# Substitutions in a minibinder against the Der KH-like domain

The target was the KH-like domain of the GTPase Der from Campylobacter lari.

Target sequence: QKIPTAKLNALVEEATRAHPLPHDYGKLVKIYYAVQYDLAPPKIALIMNRPKALHFSYKRYLQNQIRKQFNFEGVPLIIVSRKKG

Starting minibinder sequence: MRREVRRLRRLMRRARTPREARRAFREILRFLRRERRRSSKKRLIQSLIEHVEILREEFEEYVEDQGGIGLEDTLRNLADFIDEILRYFERLYD

Computed backbone of the complex, before any changes:
Amino acid sequence: QKIPTAKLNALVEEATRAHPLPHDYGKLVKIYYAVQYDLAPPKIALIMNRPKALHFSYKRYLQNQIRKQFNFEGVPLIIVSRKKG
Amino acid sequence: MRREVRRLRRLMRRARTPREARRAFREILRFLRRERRRSSKKRLIQSLIEHVEILREEFEEYVEDQGGIGLEDTLRNLADFIDEILRYFERLYD
């Protein structure tokens, strides 16, 4: 299943508003956008200013939010963080 | 197959130190690479191998950056990710 990019980004924006990313050493941590770049298993890249600040617990939170809207039962959702250019 | 997957999931779930987690990563990768050689589903298994490798790299960065703060929670989340990967692997052969 492929999540339309607009829906994925809306979901990530809502998720980060509901549960903000913690600051990293006092600095804002931001996800600029998200993209799904593979289907089986689905792979999602989060483009961030501070990708190393994406802790495992927050990855789990985002997976849970995605699973609430899209049926990926029994399929791992692979989330990676990348630094913006 | 199912017994070995269950053993590997427990190995990661029971890890309490970085050294134990590293051992679990090695065992899991060795298993998946062996199974990739035998399988007609090589691309799918390779994708799982790559994800395990990414989790290992992220774990090592965590260890270097955080000095063990929150290790227990980190290992729990890591085990959950590994469980999902290995359960998906099993389903390739159902």
């Amino acid at each position: 299943q492929k999540i339309p990019t607009a829906k994925l980004n809306a979901l990530v924006e809502e998720a980060t508003r509901a549960h903000p990313l913690p600051h990293d050493y006092g600095k804002l941590v931001k996800i600029y956008y998200a993209v799904q770049y593979d289907l089986a298993p689905p792979k999602i890249a989060l483009i961030m200013n501070r990708p190393k600040a994406l802790h495992f617990s927050y990855k789990r939170y985002l997976q849970n939010q995605i699973r609430k809207q899209f049926n990926f039962e029994g399929v791992p959702l692979i989330i990676v963080s990348r630094k913006k250019g | 197959m199912r017994r070995e997957v269950r053993r590997l999931r427990r190995l990661m779930r029971r890890a309490r130190t970085p050294r134990e987690a590293r051992r679990a990563f090695r065992e899991i990768l060795r298993f998946l690479r062996r199974e990739r050689r035998r399988s007609s589903k090589k691309r799918l298994i390779q994708s799982l191998i790559e994800h395990v490798e990414i989790l290992r790299e992220e774990f090592e960065e965590y260890v270097e950056d955080q000095g063990g703060i929150g290790l227990e929670d980190t290992l729990r989340n890591l085990a959950d990710f590994i469980d999902e990967i290995l359960r998906y692997f099993e389903r390739l052969y159902d």

All structures and binding effects here are model predictions, and experiments might show otherwise.

## 1. Threonine 74 to phenylalanine

The first step changed binder threonine 74 to phenylalanine. Predicted affinity fell sharply relative to the template, meaning the best design so far, initially the starting sequence. In helix 4, Thr74 had rested against target Phe56, whereas the variant could not be placed reliably on the target. There may have been no room for a second ring.

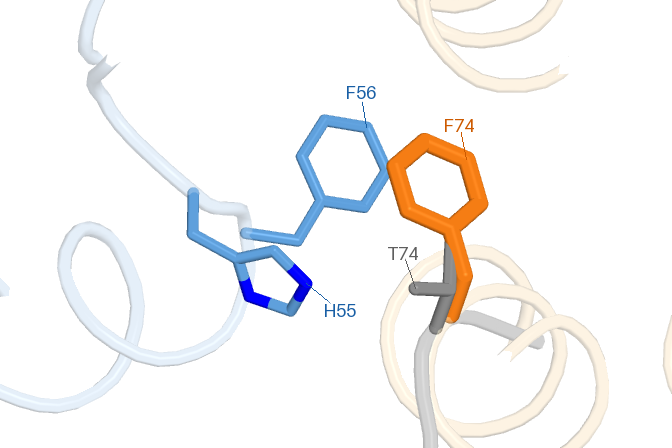
Threonine 74 to phenylalanine, with the old side chain in gray, the new one in orange, and target His55 and Phe56 in blue. Throughout, dashed lines are the polar contacts of just the one model drawn; some don't hold up in repeat predictions, and the text doesn't count them.

## 2. Methionine 12 to phenylalanine

Changing methionine 12 to phenylalanine seemed neutral for predicted binding. Neither side chain made a stable target contact from this helix 1 position. Elsewhere, binder Ser47 met target Pro41 and binder Leu55 left target Phe56. The template was kept.

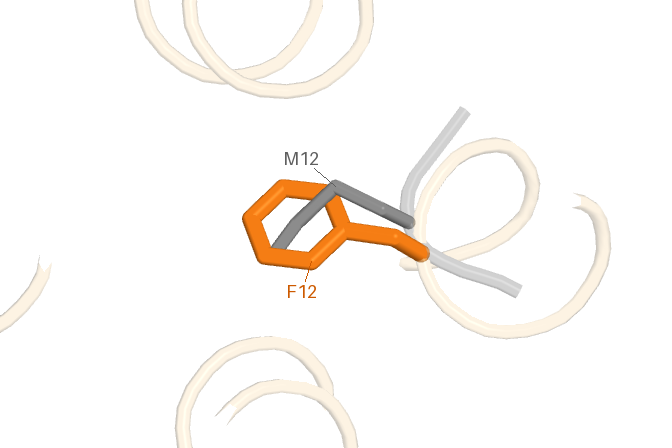
Methionine 12 to phenylalanine, with no target residue near enough to draw.

## 3. Isoleucine 54 to serine

Converting isoleucine 54 to serine produced modelled binding about equivalent to that of the template, which was retained. In helix 3, Ile54 had lain against target Val80. Serine gave up this hydrophobic contact, suggesting that it contributed little.

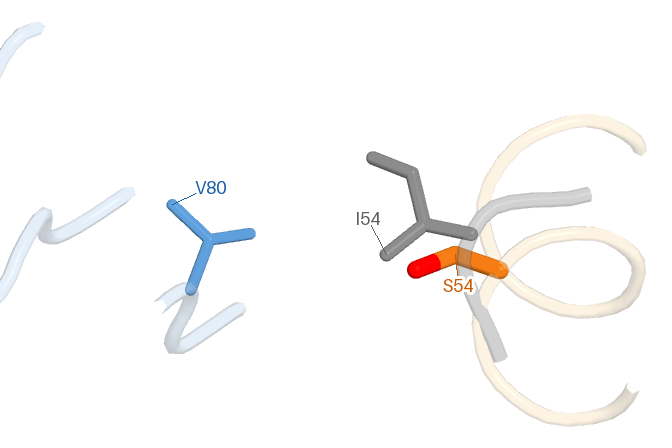
Isoleucine 54 to serine, beside target Val80.

## 4. Phenylalanine 81 to threonine

Computationally, the binder carrying phenylalanine 81 to threonine bound far less favorably than the template. From helix 4, the Phe81 ring had touched target Phe56, Lys59, Arg60 and Gln63. The variant had no dependable binding mode, probably because threonine was too small to cover the target's aromatic ring and the neighboring aliphatic stems.

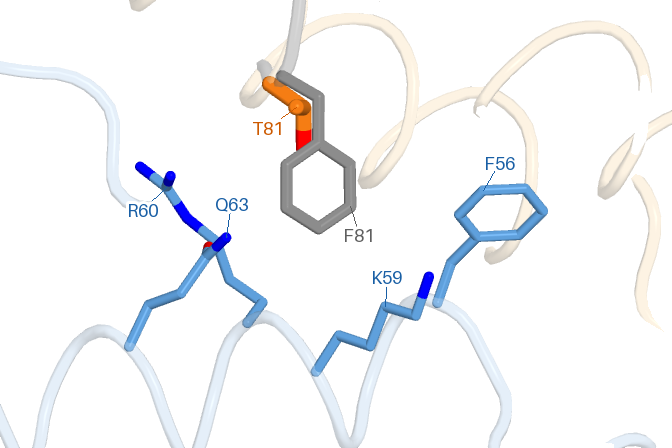
Phenylalanine 81 to threonine, with target Phe56, Lys59, Arg60 and Gln63.

## 5. Leucine 55 to isoleucine

The binder was changed from leucine 55 to isoleucine, and predicted binding was impaired. Leu55, in helix 3, had contacted target Phe56, but the variant's placement was uncertain. The two side chains are isomers, so shape or the lower helix propensity of β-branched isoleucine was a likelier cause than size.

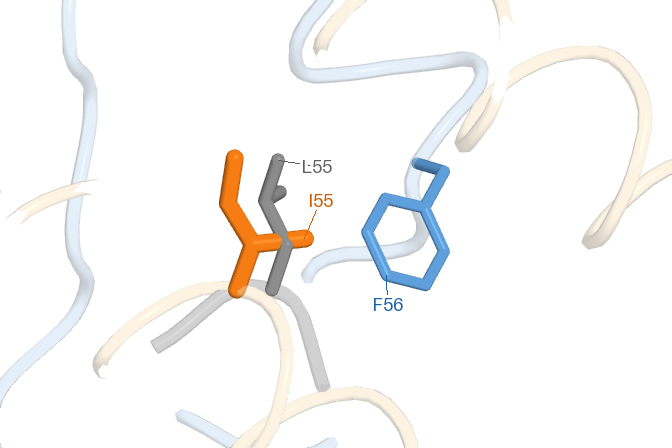
Leucine 55 to isoleucine, beside target Phe56.

## 6. Leucine 55 to serine

For leucine 55 to serine, the prediction was much worse binding. Again no reliable complex emerged. Together with step 5, this suggested that the position beside target Phe56 needed hydrophobic bulk as well as leucine's shape. Because step 2 had lost the Phe56 contact without penalty, Leu55 may also have supported the binder's own fold.

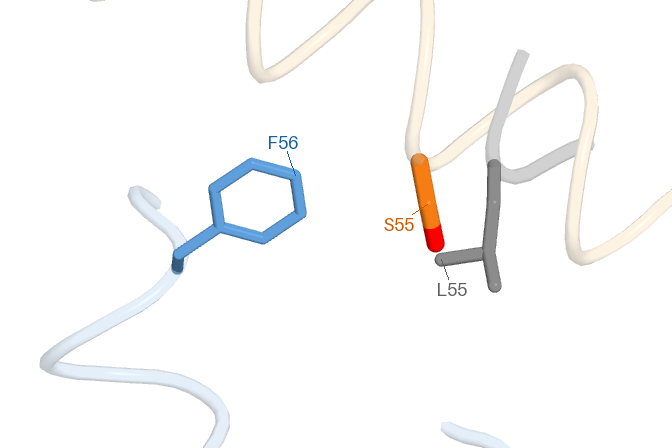
Leucine 55 to serine, beside target Phe56.

## 7. Glutamate 61 to aspartate

This step changed glutamate 61 to aspartate. Predicted affinity was neither clearly raised nor lowered, and the template stood. Both acidic side chains reached target Lys52 from helix 3, while a contact between binder Leu44 and target Ala40 disappeared at no evident cost.

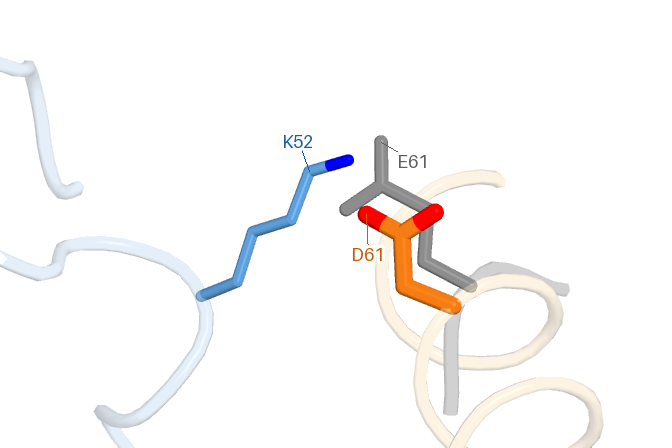
Glutamate 61 to aspartate, beside target Lys52.

## 8. Phenylalanine 81 to valine

Changing phenylalanine 81 to valine seemed to hurt predicted binding severely. The ring's contacts with target Phe56, Lys59, Arg60 and Gln63 gave way to an uncertain complex. Nonpolar valine failed as threonine had, implying that hydrophobicity could not replace the ring's reach or flat surface.

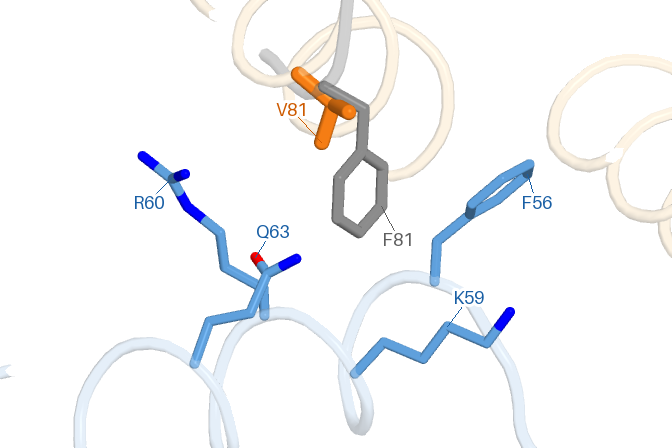
Phenylalanine 81 to valine, with target Phe56, Lys59, Arg60 and Gln63.

## 9. Asparagine 77 to phenylalanine

Converting asparagine 77 to phenylalanine produced tighter predicted binding, and the variant became the template. In helix 4, Asn77 had touched only target Phe56, whereas Phe77 extended across Phe56, Ser57 and Arg60. The ring probably buried more of this helical surface, where both an aromatic residue and an arginine offered suitable partners.

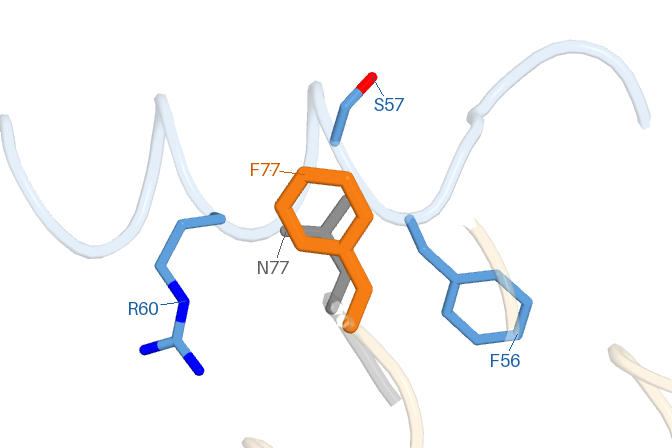
Asparagine 77 to phenylalanine, with target Phe56, Ser57 and Arg60.

## 10. Histidine 51 to alanine

Computationally, the binder carrying histidine 51 to alanine bound far more favorably than the template. Both residues contacted target Ile78 from helix 3. A turn away, however, binder Ser47 gained hydrogen bonds to target Asp38 and the Ala40 backbone, and its own backbone bonded to target Lys43. The smaller side chain may have let the helix settle against the target's strands. This substitution was carried forward alongside Phe77.

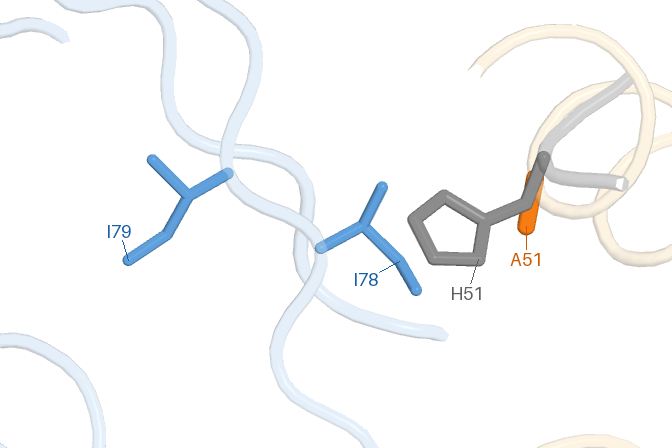
Histidine 51 to alanine, with target Ile78 and Ile79.

## 11. Glutamate 58 to glutamine

The binder was changed from glutamate 58 to glutamine, with no net effect on predicted binding. In helix 3, Glu58 had touched target Phe56 and formed a salt bridge with target Lys59. Gln58 contacted both and hydrogen-bonded to Lys59 and the target's Leu54 backbone, while binder Ile54 reached target Ile78. These gains may have offset the lost charge pair. The template kept glutamate.

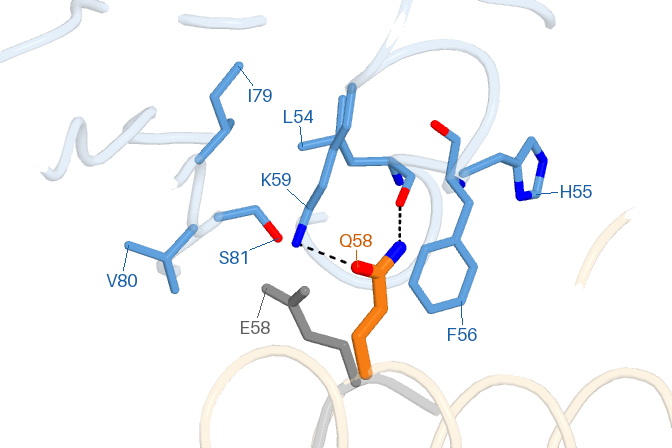
Glutamate 58 to glutamine, with target residues including Leu54, Phe56 and Lys59.

## 12. Aspartate 80 to glutamine

For aspartate 80 to glutamine, the prediction was no real difference, and the substitution was not kept. Asp80, in helix 4, had only grazed target Arg60, whereas Gln80 hydrogen-bonded to it. Such bonds compete with water, which could explain the lack of benefit.

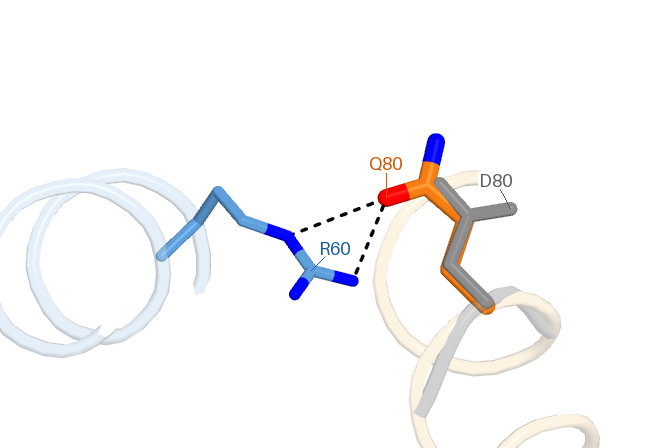
Aspartate 80 to glutamine, beside target Arg60.

## 13. Serine 47 to tyrosine

This step changed serine 47 to tyrosine. Relative to the template, predicted affinity was greatly lowered. Serine's hydrogen bonds to target Asp38, Ala40 and Lys43 vanished. Tyrosine instead lay against target Pro41, Lys43 and Ile78 and bonded to the backbone at Pro42 and Pro76.

Binder Leu48 and Ile85 also lost their respective contacts with target Pro41 and Ile78. New contacts with target Phe56 and Gln63 did not compensate, nor did separating binder Glu50 from the like-charged target Asp38. The bulky ring probably shifted the binder out of a close fit.

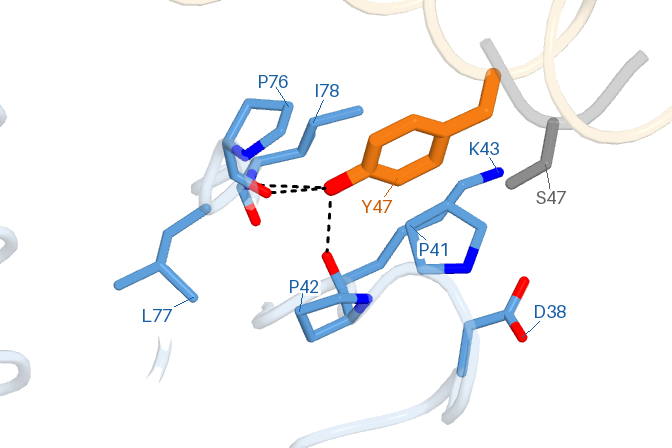
Serine 47 to tyrosine, with target residues including Asp38, Pro41, Lys43 and Ile78.

## 14. Glutamine 66 to valine

Changing glutamine 66 to valine appeared neutral in the predictions, leaving the template unchanged. Gln66, in helix 3, had merely brushed target Tyr25, and valine made no lasting contact, so there was apparently little to lose.

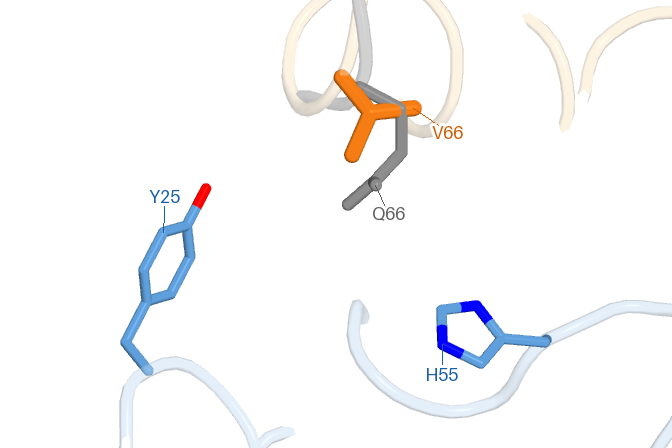
Glutamine 66 to valine, with target Tyr25 and His55.

## 15. Glutamine 66 to arginine

Converting glutamine 66 to arginine produced roughly equivalent modelled binding and was not carried forward. Arg66 formed a salt bridge with target Asp24 and leaned on target Tyr25, while binder Leu78 met target Phe56. With step 14, this suggested a peripheral position where contacts mattered little.

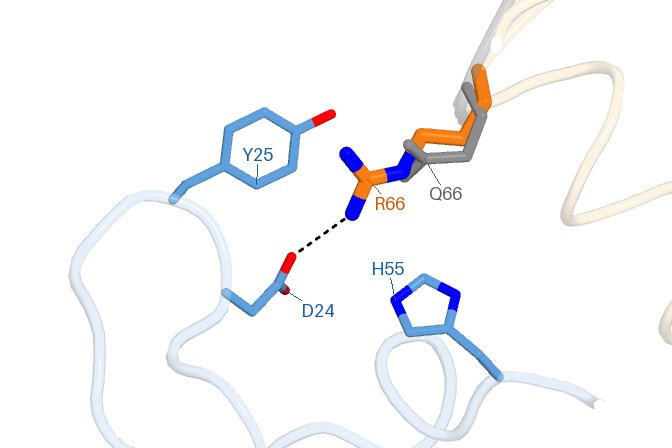
Glutamine 66 to arginine, with target Asp24, Tyr25 and His55.

## 16. Phenylalanine 77 to glutamate

Computationally, the binder carrying phenylalanine 77 to glutamate bound far less favorably than the template. Glu77 still touched target Phe56 and formed a salt bridge with target Arg60, but lost the ring's packing against Ser57 and Arg60. As in step 9, this patch appeared to favor broad nonpolar coverage, and partly burying a charge may have added a penalty.

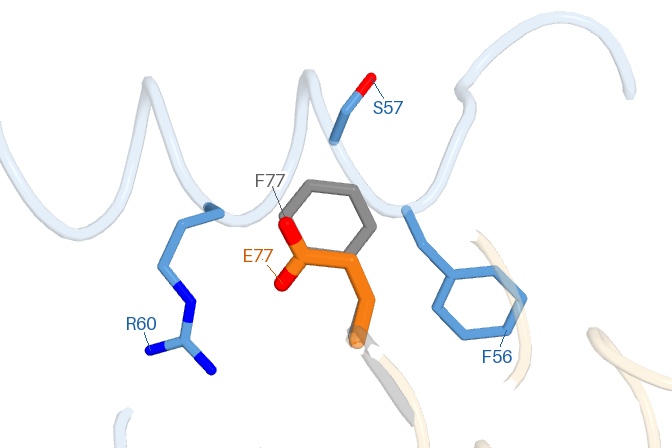
Phenylalanine 77 to glutamate, with target Phe56, Ser57 and Arg60.

## 17. Glutamate 61 to aspartate

The binder, now containing Ala51 and Phe77, was again changed from glutamate 61 to aspartate. No net effect on predicted binding followed, and the template was retained. As in step 7, either side chain contacted target Lys52.

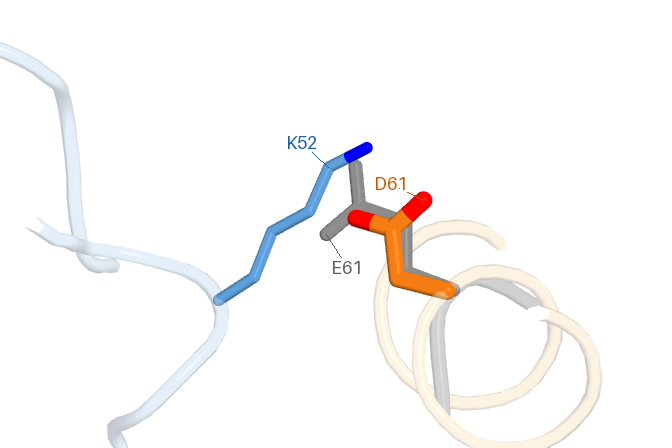
Glutamate 61 to aspartate, beside target Lys52.

## Final design and predicted preferences of the target

The best design combined asparagine 77 to phenylalanine with histidine 51 to alanine. It was predicted to bind far better than the starting design, through a confidently modelled interface.

Final sequence: MRREVRRLRRLMRRARTPREARRAFREILRFLRRERRRSSKKRLIQSLIEAVEILREEFEEYVEDQGGIGLEDTLRFLADFIDEILRYFERLYD

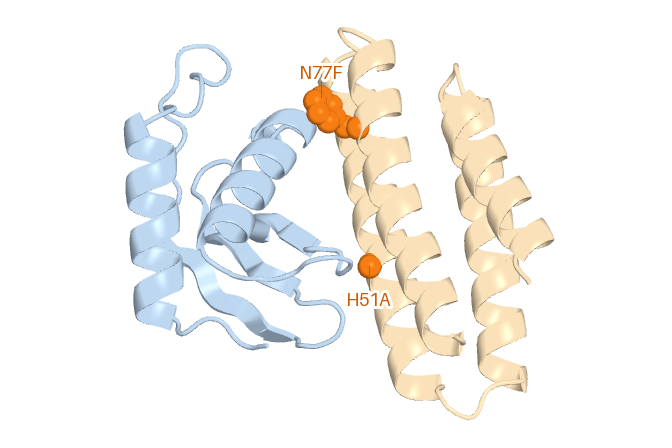
The final complex, with the target in pale blue, the binder in pale orange and the substituted side chains as orange spheres.

The predictions favored aromatic coverage of the target helix around Phe56 and Arg60, supplied by binder Phe77 and Phe81, with leucine preferred at nearby position 55. Facing target Asp38, Lys43 and Ile78, they favored small binder residues: alanine at 51 and a hydrogen-bonding serine at 47. Binder Glu84, Ile85, Tyr88 and Arg91 also contacted the target but were never varied, so their importance remained unknown.

The substitutions tried at binder positions 12, 54, 58, 61, 66 and 80 made little difference, even when they added hydrogen bonds or a salt bridge. The changes to avoid, according to the predictions, were bulky rings at 47, 51 or 74, small β-branched residues at 81, isoleucine or serine at 55, and a negative charge in place of the ring at 77.